User: The target is the alkaline proteinase inhibitor/Omp19 domain-containing protein from Histidinibacterium lentulum, possibly just one domain of it. The binder is a nanobody, and both chains are numbered sequentially.
Target sequence: MAQPVAGAPPQGTAPAPASLQERLSGSRLDLREQGGDAEPMTMLLNADGTSQTSVAGLTLTARWQATGDQLCQTDVRFMGMPSDDPSPQCVRVAVSGDRITMTGPGSDGDPETMTGTITPL
Starting design: QVQLQESGGGLVQAGGSLRLSCAASGTISSILFMGWYRQAPGKERELVASILSNGSINYADSVKGRFTISRDNAKNTVYLQMNSLKPEDTAVYYCAVLNLDLRGRLLLKFYWGQGTQVTVSS

Predicted complex (target, then binder):
């Protein structure tokens, strides 16, 4: 088939790319530590702003919000127990198609990376 | 990364006792969960006993009254005292730890030990 017609304006009504908030709202993330032995985890990011992260049957819940390229969680609870640290818990996120990379500082200050997939809830 | 060192397994006659230990070391921030799982040949790995950071303890029904979990917070060590052992308790026992890495904050790090064999003969 021939090349697209030169000189036609692009369809300017194509939807703008979704914000990270819009892209992740109502999604399931299946994530694995890059270069490490930790068990894979599943994160549910509900459209109502709640989240659930599960690993090996253990559950952490929170409220989530994405701004720019950061995904943040607040009001973190583990198995119903609130966190002692009320500060937002944030990681940097990159999305390419159905793939997602999360990067945050590790316990020694070096970056830690989780990678995985995004699927709709 | 967290390393888990298990000890205390072995061969014991029915009715006997064993005590398992598991010491967690390495990059530890906040241990939210320590537990013991077991896997018998041909079966799924199952939770035997667990202790949460708030001290809450849970046991599988099959071991209640016979097994006791405890922890030493200063040593990041969890113990499983196993009394009145039965052949059905024969399995590889695995220590497991959930560490919340406060610097990486959204990253739940769940680790398994390599396992220790418990064999209960009749």
């Amino acid at each position: 088939m021939a090349q697209p017609v030169a000189g036609a304006p692009p369809q300017g009504t194509a939807p703008a790319p979704a914000s990270l908030q819009e892209r992740l709202s109502g999604s399931r993330l299946d994530l694995r530590e890059q270069g490490g032995d930790a068990e894979p985890m599943t994160m549910l990011l509900n459209a109502d702003g709640t989240s659930q992260t599960s690993v090996a049957g253990l559950t952490l819940t929170a409220r989530w919000q994405a701004t720019g390229d950061q995904l943040c969680q607040t009001d973190v609870r583990f198995m119903g127990m609130p966190s002692d640290d009320p500060s937002p818990q944030c990681v940097r996120v990159a999305v390419s198609g159905d793939r997602i990379t999360m990067t945050g500082p590790g316990s020694d200050g070096d970056p830690e990376t989780m990678t995985g997939t995004i699927t709709p809830l | 990364q967290v390393q888990l060192q298990e000890s205390g397994g072995g061969l014991v006659q029915a009715g006997g006792s064993l005590r398992l230990s598991c010491a967690a070391s390495g990059t530890i921030s906040s241990i939210l969960f320590m537990g013991w799982y077991r896997q018998a040949p041909g079966k799924e790995r199952e939770l035997v006993a667990s202790i949460l950071s708030n001290g809450s303890i849970n046991y599988a029904d099959s071991v209640k009254g016979r097994f006791t979990i405890s922890r030493d917070n200063a040593k990041n060590t969890v113990y499983l005292q196993m009394n009145s052992l039965k052949p059905e308790d024969t399995a590889v026992y695995y220590c497991a730890v959930l560490n919340l890495d406060l610097r990486g904050r959204l990253l739940l790090k769940f680790y398994w030990g390599q396992g220790t064999q418990v064999t209960v003969s009749s």
How does the starting design sit?

Advisor: Nothing here has been measured: the structures and the binding outcomes are all computed. In the model, the third loop does most of the work. Its Leu106, Leu108 and Phe110 lie against oily target residues such as Val91, Leu60 and Val55. Around them, the binder's Arg105 pairs with the target's Asp85, and its Lys109 with the target's Glu33 and Glu112. The first two loops add Leu32 and Phe33, near the target's Phe78 and Leu58.

User: Trial 1 has four edits: phenylalanine in place of Leu52, serine in place of Gly104, methionine in place of Arg105 and alanine in place of Leu107. Arg105 has its salt bridge to the target's Asp85 and a hydrogen bond to Gln89. Leu107 packs on Met114, while Leu52 and Gly104 make only slight contacts. True or false: together they make the binder a weaker binder of the target?

Advisor: False; it is predicted to become a stronger one, and all four edits carry forward. Phe52 now packs on the target's Leu58, Phe78 and Met79, and Ser104 on Pro105. Met105 reaches Thr53, Leu60, Gln73, Val76 and Gln89, while Ala107 touches little. The likely reason is that more oily contact outweighs a lost charge pair, though the edits can't be credited separately.

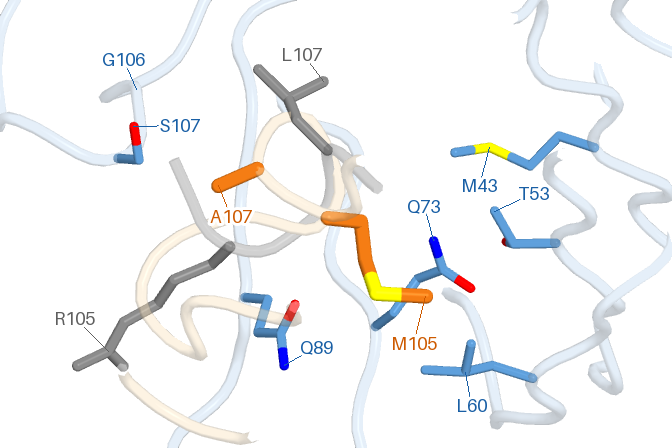
Methionine in place of Arg105 and alanine in place of Leu107, with old side chains gray, new ones orange and target residues, including Gln89 and Ser107, blue. Each close-up shows one of several predicted models, with close polar atoms joined by dashes; the text counts only contacts that most of the models share.

User: Trial 2 puts threonine in place of Asn54, valine in place of Leu98, threonine in place of Ser104 and methionine in place of Leu106. Asn54 packs on the target's Met79 and Met81, Leu98 on Leu58 and Phe78, Ser104 on Pro105, and Leu106 on Val91, Met102, Thr103 and Met114. Is this variant predicted to be the better binder?

Advisor: No, it is predicted to be far worse, so the working design stands. The model doesn't settle on a dependable placement, so there are no new contacts to read and no edit to single out.

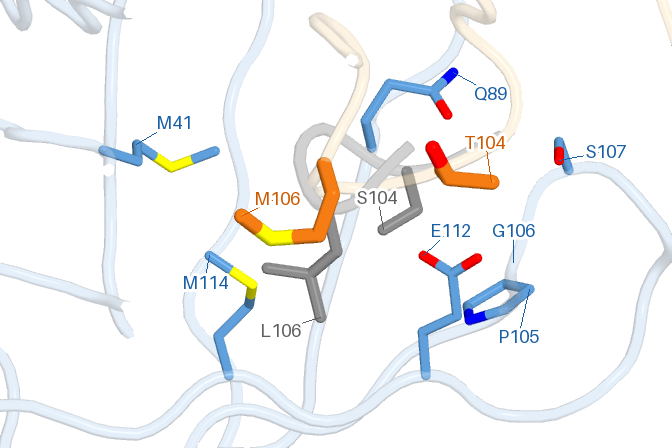
Methionine in place of Leu106 and threonine in place of Ser104, near the target's Pro105, Glu112 and Met114.

User: Trial 3 pairs valine in place of Thr27 with threonine in place of Ser104. Thr27 only grazes the target's Ser107 and Asp108; Ser104 packs on Pro105. Is this variant predicted to be an improvement on the working design?

Advisor: No, a step backward in the prediction. Val27 gains packing on the target's Ser107, but Thr104 keeps only slight contacts with Gln89, Val91 and Pro105, and the binder's Met105 loses its packing on Gln89. Perhaps threonine's extra bulk fits poorly at 104, though the two edits aren't separated.

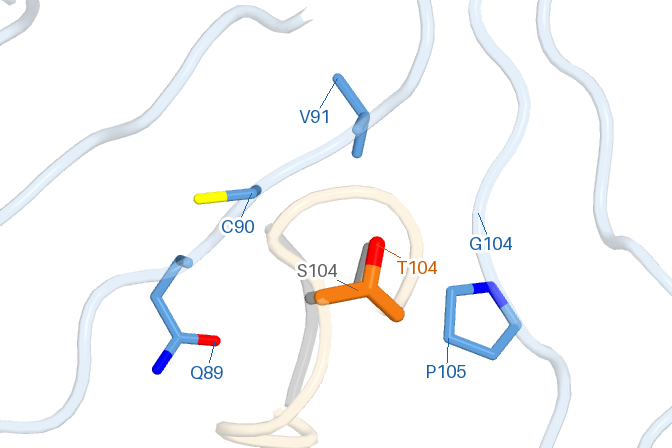
Threonine in place of Ser104, near the target's Gln89, Val91 and Pro105.

User: Trial 4 is a single edit, tryptophan in place of Phe33, which packs on the target's Leu58. I only have budget for variants predicted to improve binding. Does it qualify?

Advisor: It doesn't; predicted binding drops sharply. Trp33 keeps Leu58 and adds the target's Phe78, but its neighbors suffer: Leu32 loses Leu60, Asn54 loses Met79 and Asp101 loses Ser107. The larger ring may be crowding the surrounding contacts.

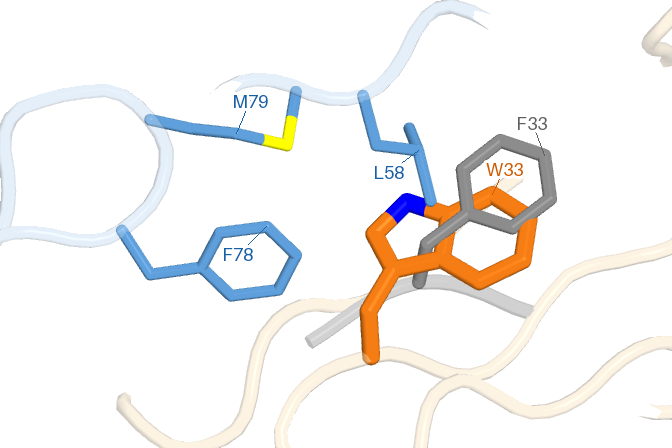
Tryptophan in place of Phe33, beside the target's Leu58, Phe78 and Met79.

User: Trial 5 puts tyrosine in place of Leu32, which packs on the target's Leu60 and Phe78. Would that leave predicted binding unaffected?

Advisor: No, it is predicted to fall a long way. Tyr32 keeps Phe78 but not Leu60, and the pose shifts. Elsewhere, Leu98 loses the target's Leu58 and Leu100 loses Leu60. A bulkier, more polar side chain seems to suit this spot less well than leucine in the present arrangement.

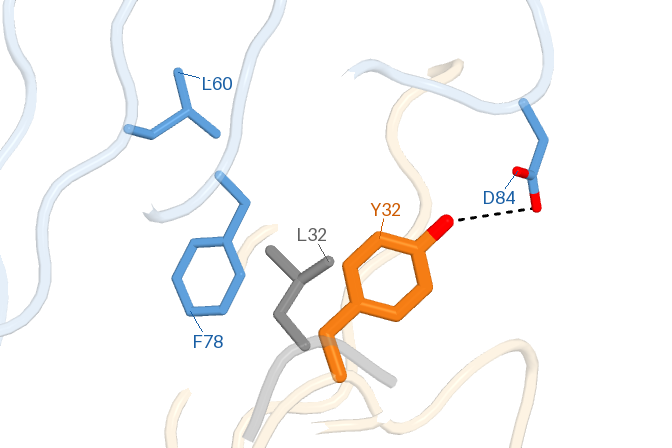
Tyrosine in place of Leu32, near the target's Leu60, Phe78 and Asp84.

User: Trial 6 combines histidine in place of Leu32, isoleucine in place of Leu98, lysine in place of Leu102 and leucine in place of Tyr111. Leu32 and Leu98 both pack on the target's Phe78, with Leu60 and Leu58 respectively. Leu102 packs on Asp85, and Tyr111 grazes Ser107. True or false: this makes a weaker binder?

Advisor: True, it is predicted to become weaker. His32 and Leu111 hold no steady contact, and Ile98 only grazes Leu58 and Phe78. Lys102 still packs on the target's Asp85, and its backbone hydrogen-bonds to Gln89. Lost oily contact around Phe78 is a plausible cause, but four edits changed at once.

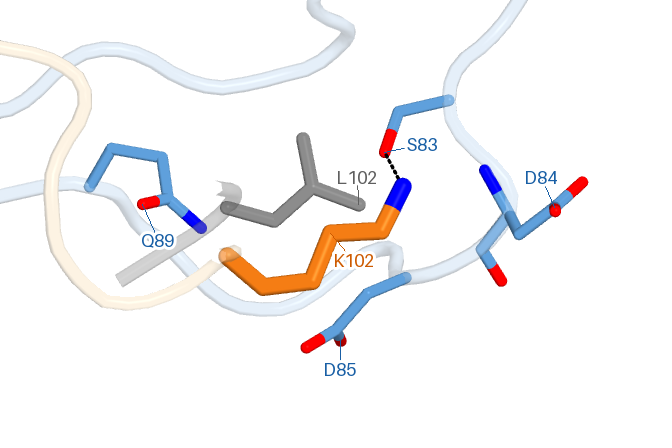
Lysine in place of Leu102, near the target's Asp84, Asp85 and Gln89.

User: Trial 7 puts glutamate in place of Ser104, which packs on the target's Pro105, and phenylalanine in place of Tyr111, which grazes Ser107. Is the variant predicted to be the better binder?

Advisor: No, predicted far worse. Glu104 packs on the target's Gly106 and Ser107, with a backbone hydrogen bond to Gln89, while Phe111 has no steady contact. The pose shifts, and Arg103 loses its hydrogen bond to the backbone of Ser107. A large, charged side chain may not suit serine's small site, though Phe111 could share the blame.

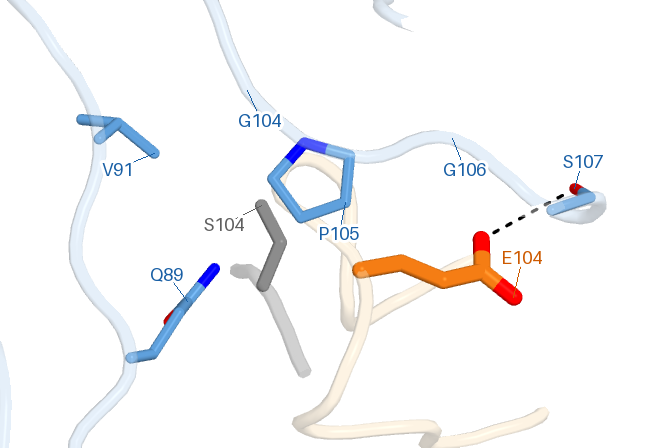
Glutamate in place of Ser104, near the target's Gln89, Pro105 and Ser107.

User: Trial 8 returns to tyrosine in place of Leu32, now with proline in place of Leu102. Leu32 packs on the target's Leu60 and Phe78, Leu102 on Asp85. Is this predicted to improve on the working design?

Advisor: No, a large step backward is predicted. Tyr32 again keeps only Phe78. Pro102 stays against the target's Asp85 and gains a backbone hydrogen bond to Gln89, yet Asp101 and Arg103 lose their contacts with Ser107. Tyr32 alone also does badly, so proline offers no evident rescue.

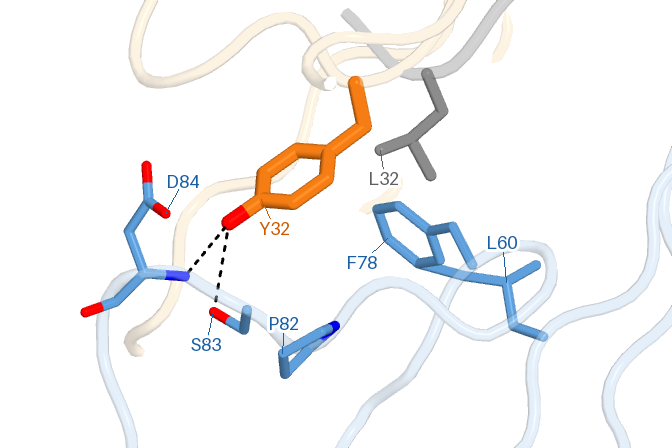
Tyrosine in place of Leu32, near the target's Leu60, Phe78 and Asp84.

User: Trial 9 joins tryptophan in place of Phe33, which packs on the target's Leu58, with valine in place of Ala107, which grazes Pro105, Gly106 and Ser107. Does it qualify as a predicted gain in binding?

Advisor: It doesn't; predicted binding goes down, and by a lot. Trp33 again reaches both Leu58 and Phe78, and Val107 packs on the target's Met114. But the pose shifts, and Asn54 loses Met79 and Met81. As Trp33 alone also fares badly, valine's extra oily contact evidently doesn't make up for it.

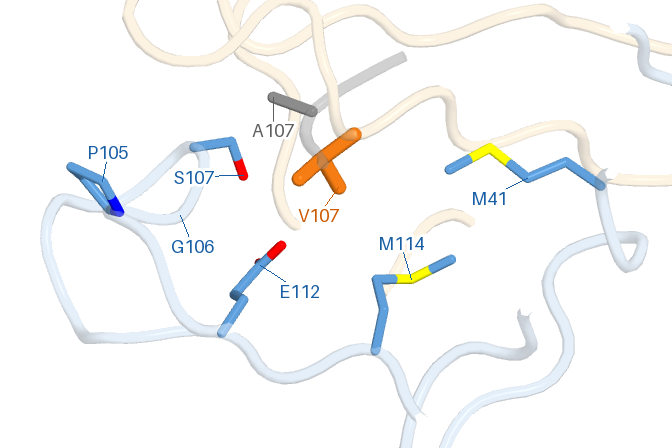
Valine in place of Ala107, near the target's Pro105, Ser107 and Met114.

User: Trial 10 has arginine in place of Leu32, threonine in place of Ser53, tyrosine in place of Leu102 and glutamine in place of Leu106. Leu32 packs on the target's Leu60 and Phe78, Leu102 on Asp85, and Leu106 on Val91, Met102, Thr103 and Met114; Ser53 grazes Phe78. Would predicted binding stay the same?

Advisor: No, it would drop. Arg32 forms a salt bridge with the target's Asp84, but Thr53 has no steady contact, Tyr102 only grazes Gln89, and Gln106 keeps just Met114. The pose shifts too. Polar glutamine is probably a poor stand-in for leucine in this oily patch, though its share of the loss is unknown.

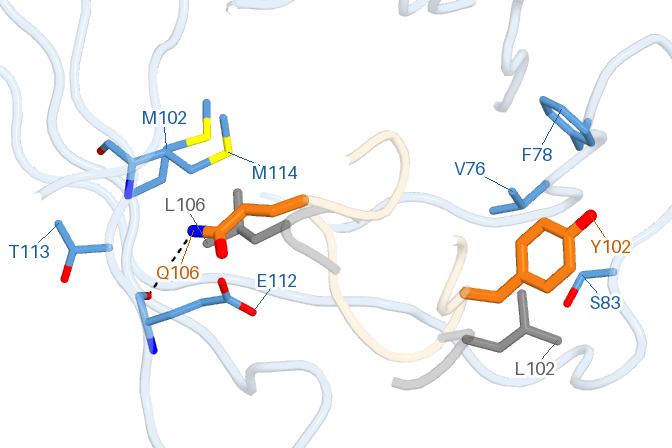
Glutamine in place of Leu106 and tyrosine in place of Leu102, near the target's Phe78, Met102 and Met114.

User: Trial 11 is isoleucine in place of Ser104, which packs on the target's Pro105. True or false: this edit makes the binder weaker?

Advisor: True, and the predicted loss is large. The model gives no reliable placement, so contacts can't explain it. Isoleucine is bulkier and oilier than serine, which may be what this site doesn't accept.

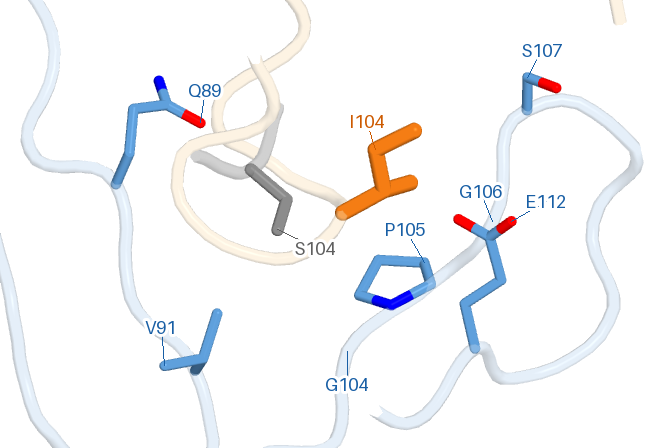
Isoleucine in place of Ser104, near the target's Gln89, Pro105 and Ser107.

User: Trial 12 puts leucine in place of Phe52, which packs on the target's Leu58, Phe78 and Met79. Is it predicted to be the better binder?

Advisor: No, predicted worse. Leu52 keeps Phe78 and Met79 but loses Leu58, and Arg103 loses its hydrogen bond to the backbone of Ser107. The smaller, non-aromatic side chain probably covers less of the target.

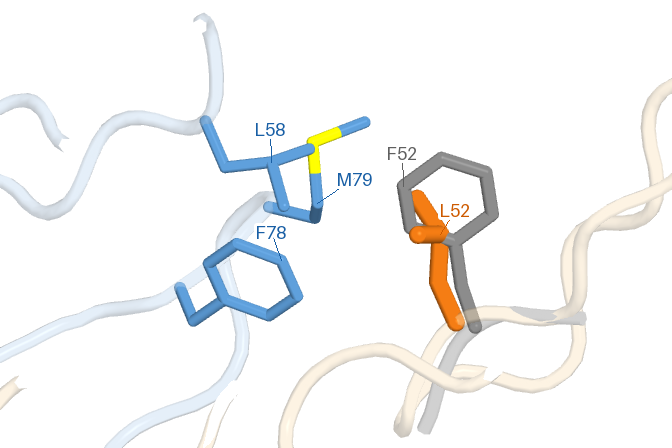
Leucine in place of Phe52, beside the target's Leu58, Phe78 and Met79.

User: Trial 13 has tyrosine in place of Phe52, threonine in place of Arg103, proline in place of Leu106 and serine in place of Ala107. Phe52 and Leu106 pack as before, Arg103 hydrogen-bonds to the backbone of the target's Ser107, and Ala107 grazes that stretch. Is an improvement on the working design predicted?

Advisor: No, a large step backward. Tyr52 loses Leu58, Thr103 only grazes Gln89 and Pro105, Pro106 only grazes Met41 and Met114, and Ser107 of the binder has no steady contact. Losing leucine's broad oily contact at 106 is a likely contributor, but not an isolated one.

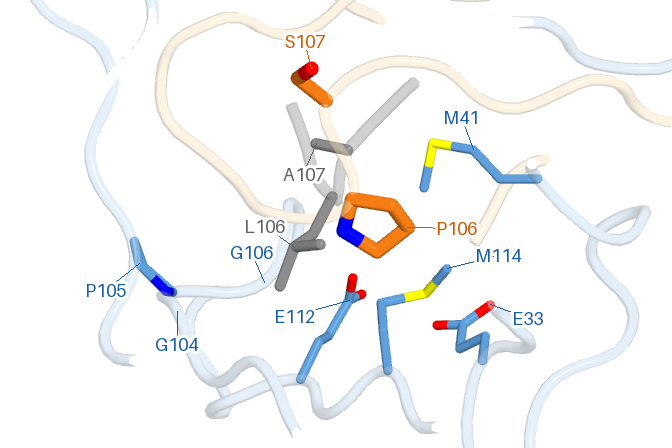
Proline in place of Leu106 and serine in place of Ala107, near the target's Met41, Pro105 and Met114.

User: Trial 14 combines proline in place of Asp101, isoleucine in place of Leu106, threonine in place of Ala107 and phenylalanine in place of Leu108. Asp101 packs on the target's Ser107, Leu108 on Val55 and Leu60, and Leu106 and Ala107 sit as before. Does it qualify as a predicted gain?

Advisor: It doesn't; predicted binding falls steeply. Pro101 only grazes Gln89, and Phe108 keeps Leu60 but not Val55. Ile106 packs on the target's Leu71, Gln73, Val91 and Met102, and Thr107 on Met114. The pose shifts, and since oily contact persists at 106, the contacts don't show which edit does the harm.

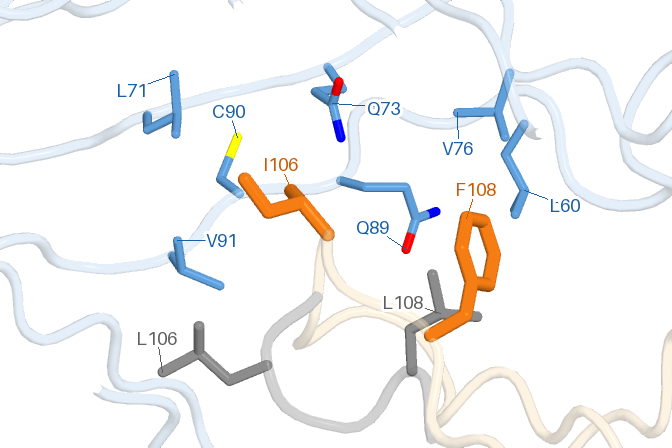
Isoleucine in place of Leu106 and phenylalanine in place of Leu108, near the target's Leu60, Leu71 and Val91, with the old binder laid onto the new pose.

User: Trial 15 puts glycine in place of Asp101, which packs on the target's Ser107, and aspartate in place of Leu106, which packs on Val91, Met102, Thr103 and Met114. Would predicted binding be unaffected?

Advisor: No, it would drop heavily. No trustworthy placement emerges, so there are no new contacts to compare. A negative charge among oily target residues is a likely problem, but the loss of Asp101 may matter too.

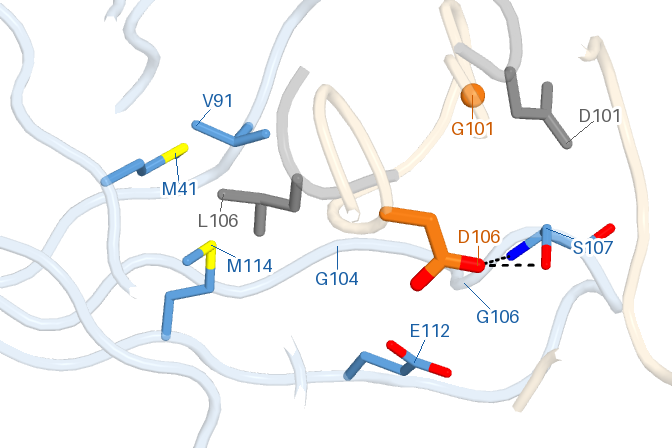
Aspartate in place of Leu106 and glycine in place of Asp101, near the target's Val91, Ser107 and Met114.

User: Trial 16 joins lysine in place of Ile31, which has no steady contact, with tryptophan in place of Phe33, which packs on the target's Leu58. True or false: the binder becomes weaker?

Advisor: False; it is predicted to become stronger, and both edits join the working design. Lys31 forms a salt bridge with the target's Asp84, and Trp33 packs on Leu58 and Phe78. The pose shifts, leaving Leu32 without its former contacts. Trp33 alone does badly, so Lys31 appears to make the difference here, probably through its opposite charge to Asp84.

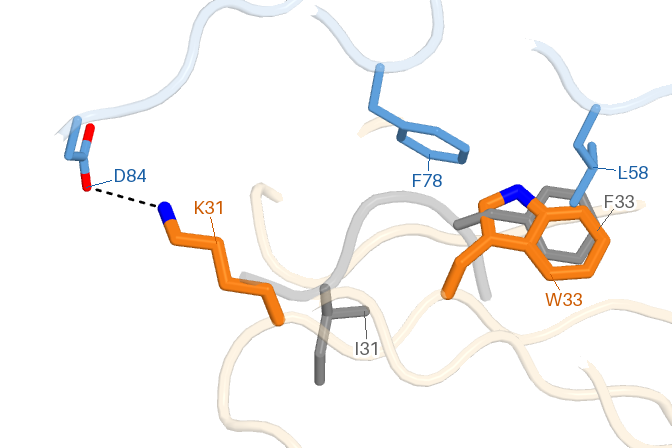
Tryptophan in place of Phe33 and lysine in place of Ile31, near the target's Leu58, Phe78 and Asp84.

User: Trial 17 tries tyrosine in place of Leu32 in this new setting, where Leu32 has no steady contact. Is it predicted to be the better binder?

Advisor: Yes, predicted better, and Tyr32 carries forward. It makes no steady contact with the target either, so the contacts don't explain the gain. What has changed since the earlier trials is that leucine no longer has packing here to lose.

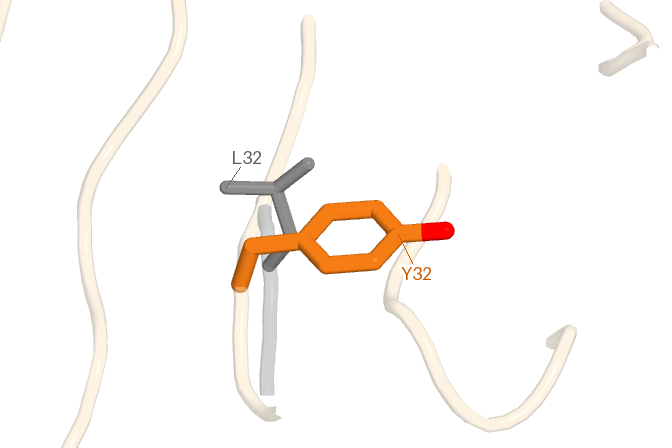
Tyrosine in place of Leu32, with no target residue close enough to be drawn.

User: Trial 18 has arginine in place of Leu102, asparagine in place of Arg103, glutamine in place of Ser104 and methionine in place of Phe110. Leu102 now packs on the target's Val76, Phe78 and Ser83, Arg103 packs on Asp85, and Ser104 hydrogen-bonds to the backbone of Pro105. Phe110 packs on Glu39, Val55, Ala56 and Leu58. Is an improvement predicted?

Advisor: No, a large step backward is predicted. Arg102 and Asn103 make only slight contacts, Gln104 has a backbone hydrogen bond to Gln89, and Met110 keeps only Glu39 and Leu58. The pose shifts. Lost oily contact at 102 and 110 is a reasonable suspect, with no single edit isolated.

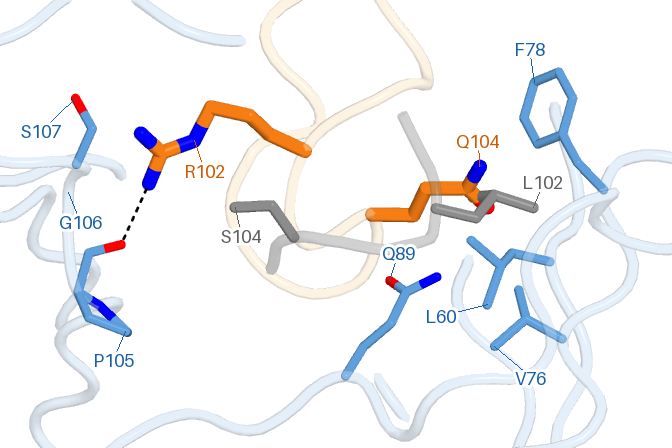
Arginine in place of Leu102 and glutamine in place of Ser104, near the target's Phe78, Gln89 and Pro105, with the old binder laid onto the new pose.

User: Which design is the best overall?

Advisor: The one from trial 17, predicted to bind far better than the starting design.
Final design: QVQLQESGGGLVQAGGSLRLSCAASGTISSKYWMGWYRQAPGKERELVASIFSNGSINYADSVKGRFTISRDNAKNTVYLQMNSLKPEDTAVYYCAVLNLDLRSMLALKFYWGQGTQVTVSS

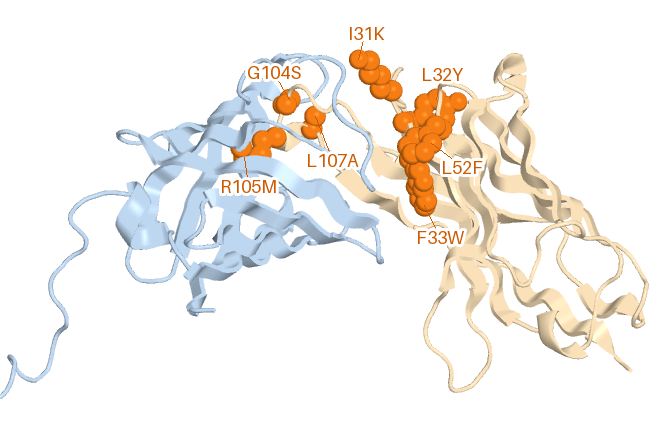
The whole final complex, with the target pale blue, the binder pale orange and the side chains that differ from the start shown as orange spheres.

User: So what does this target want from a binder?

Advisor: The predictions favor a third loop that lays oily side chains on the target's strands. Leu106 is central, against Val91, Met102 and Met114; every variant replacing it scores worse, always alongside other edits, so polar, charged or proline replacements look risky rather than proven harmful. Met105, Leu108 and Phe110 extend that surface.

Position 104 favors small, polar serine: isoleucine fails alone, and threonine, glutamate and glutamine fail in company. Position 52 favors phenylalanine, since leucine alone is worse. Near the target's Phe78 and Asp84, tryptophan at 33 is favored only with lysine at 31, and tyrosine at 32 only once both are present, so these three are best judged together.

Charge helps where it meets its opposite: Lys31 with Asp84, and Lys109, never varied here, with Glu33 and Glu112. Asp101, beside the target's Ser107, also looks worth keeping, though it was only replaced in combinations. What the predictions disfavor is bulk at 104, lost oily contact at 106, and judging an edit apart from its neighbors.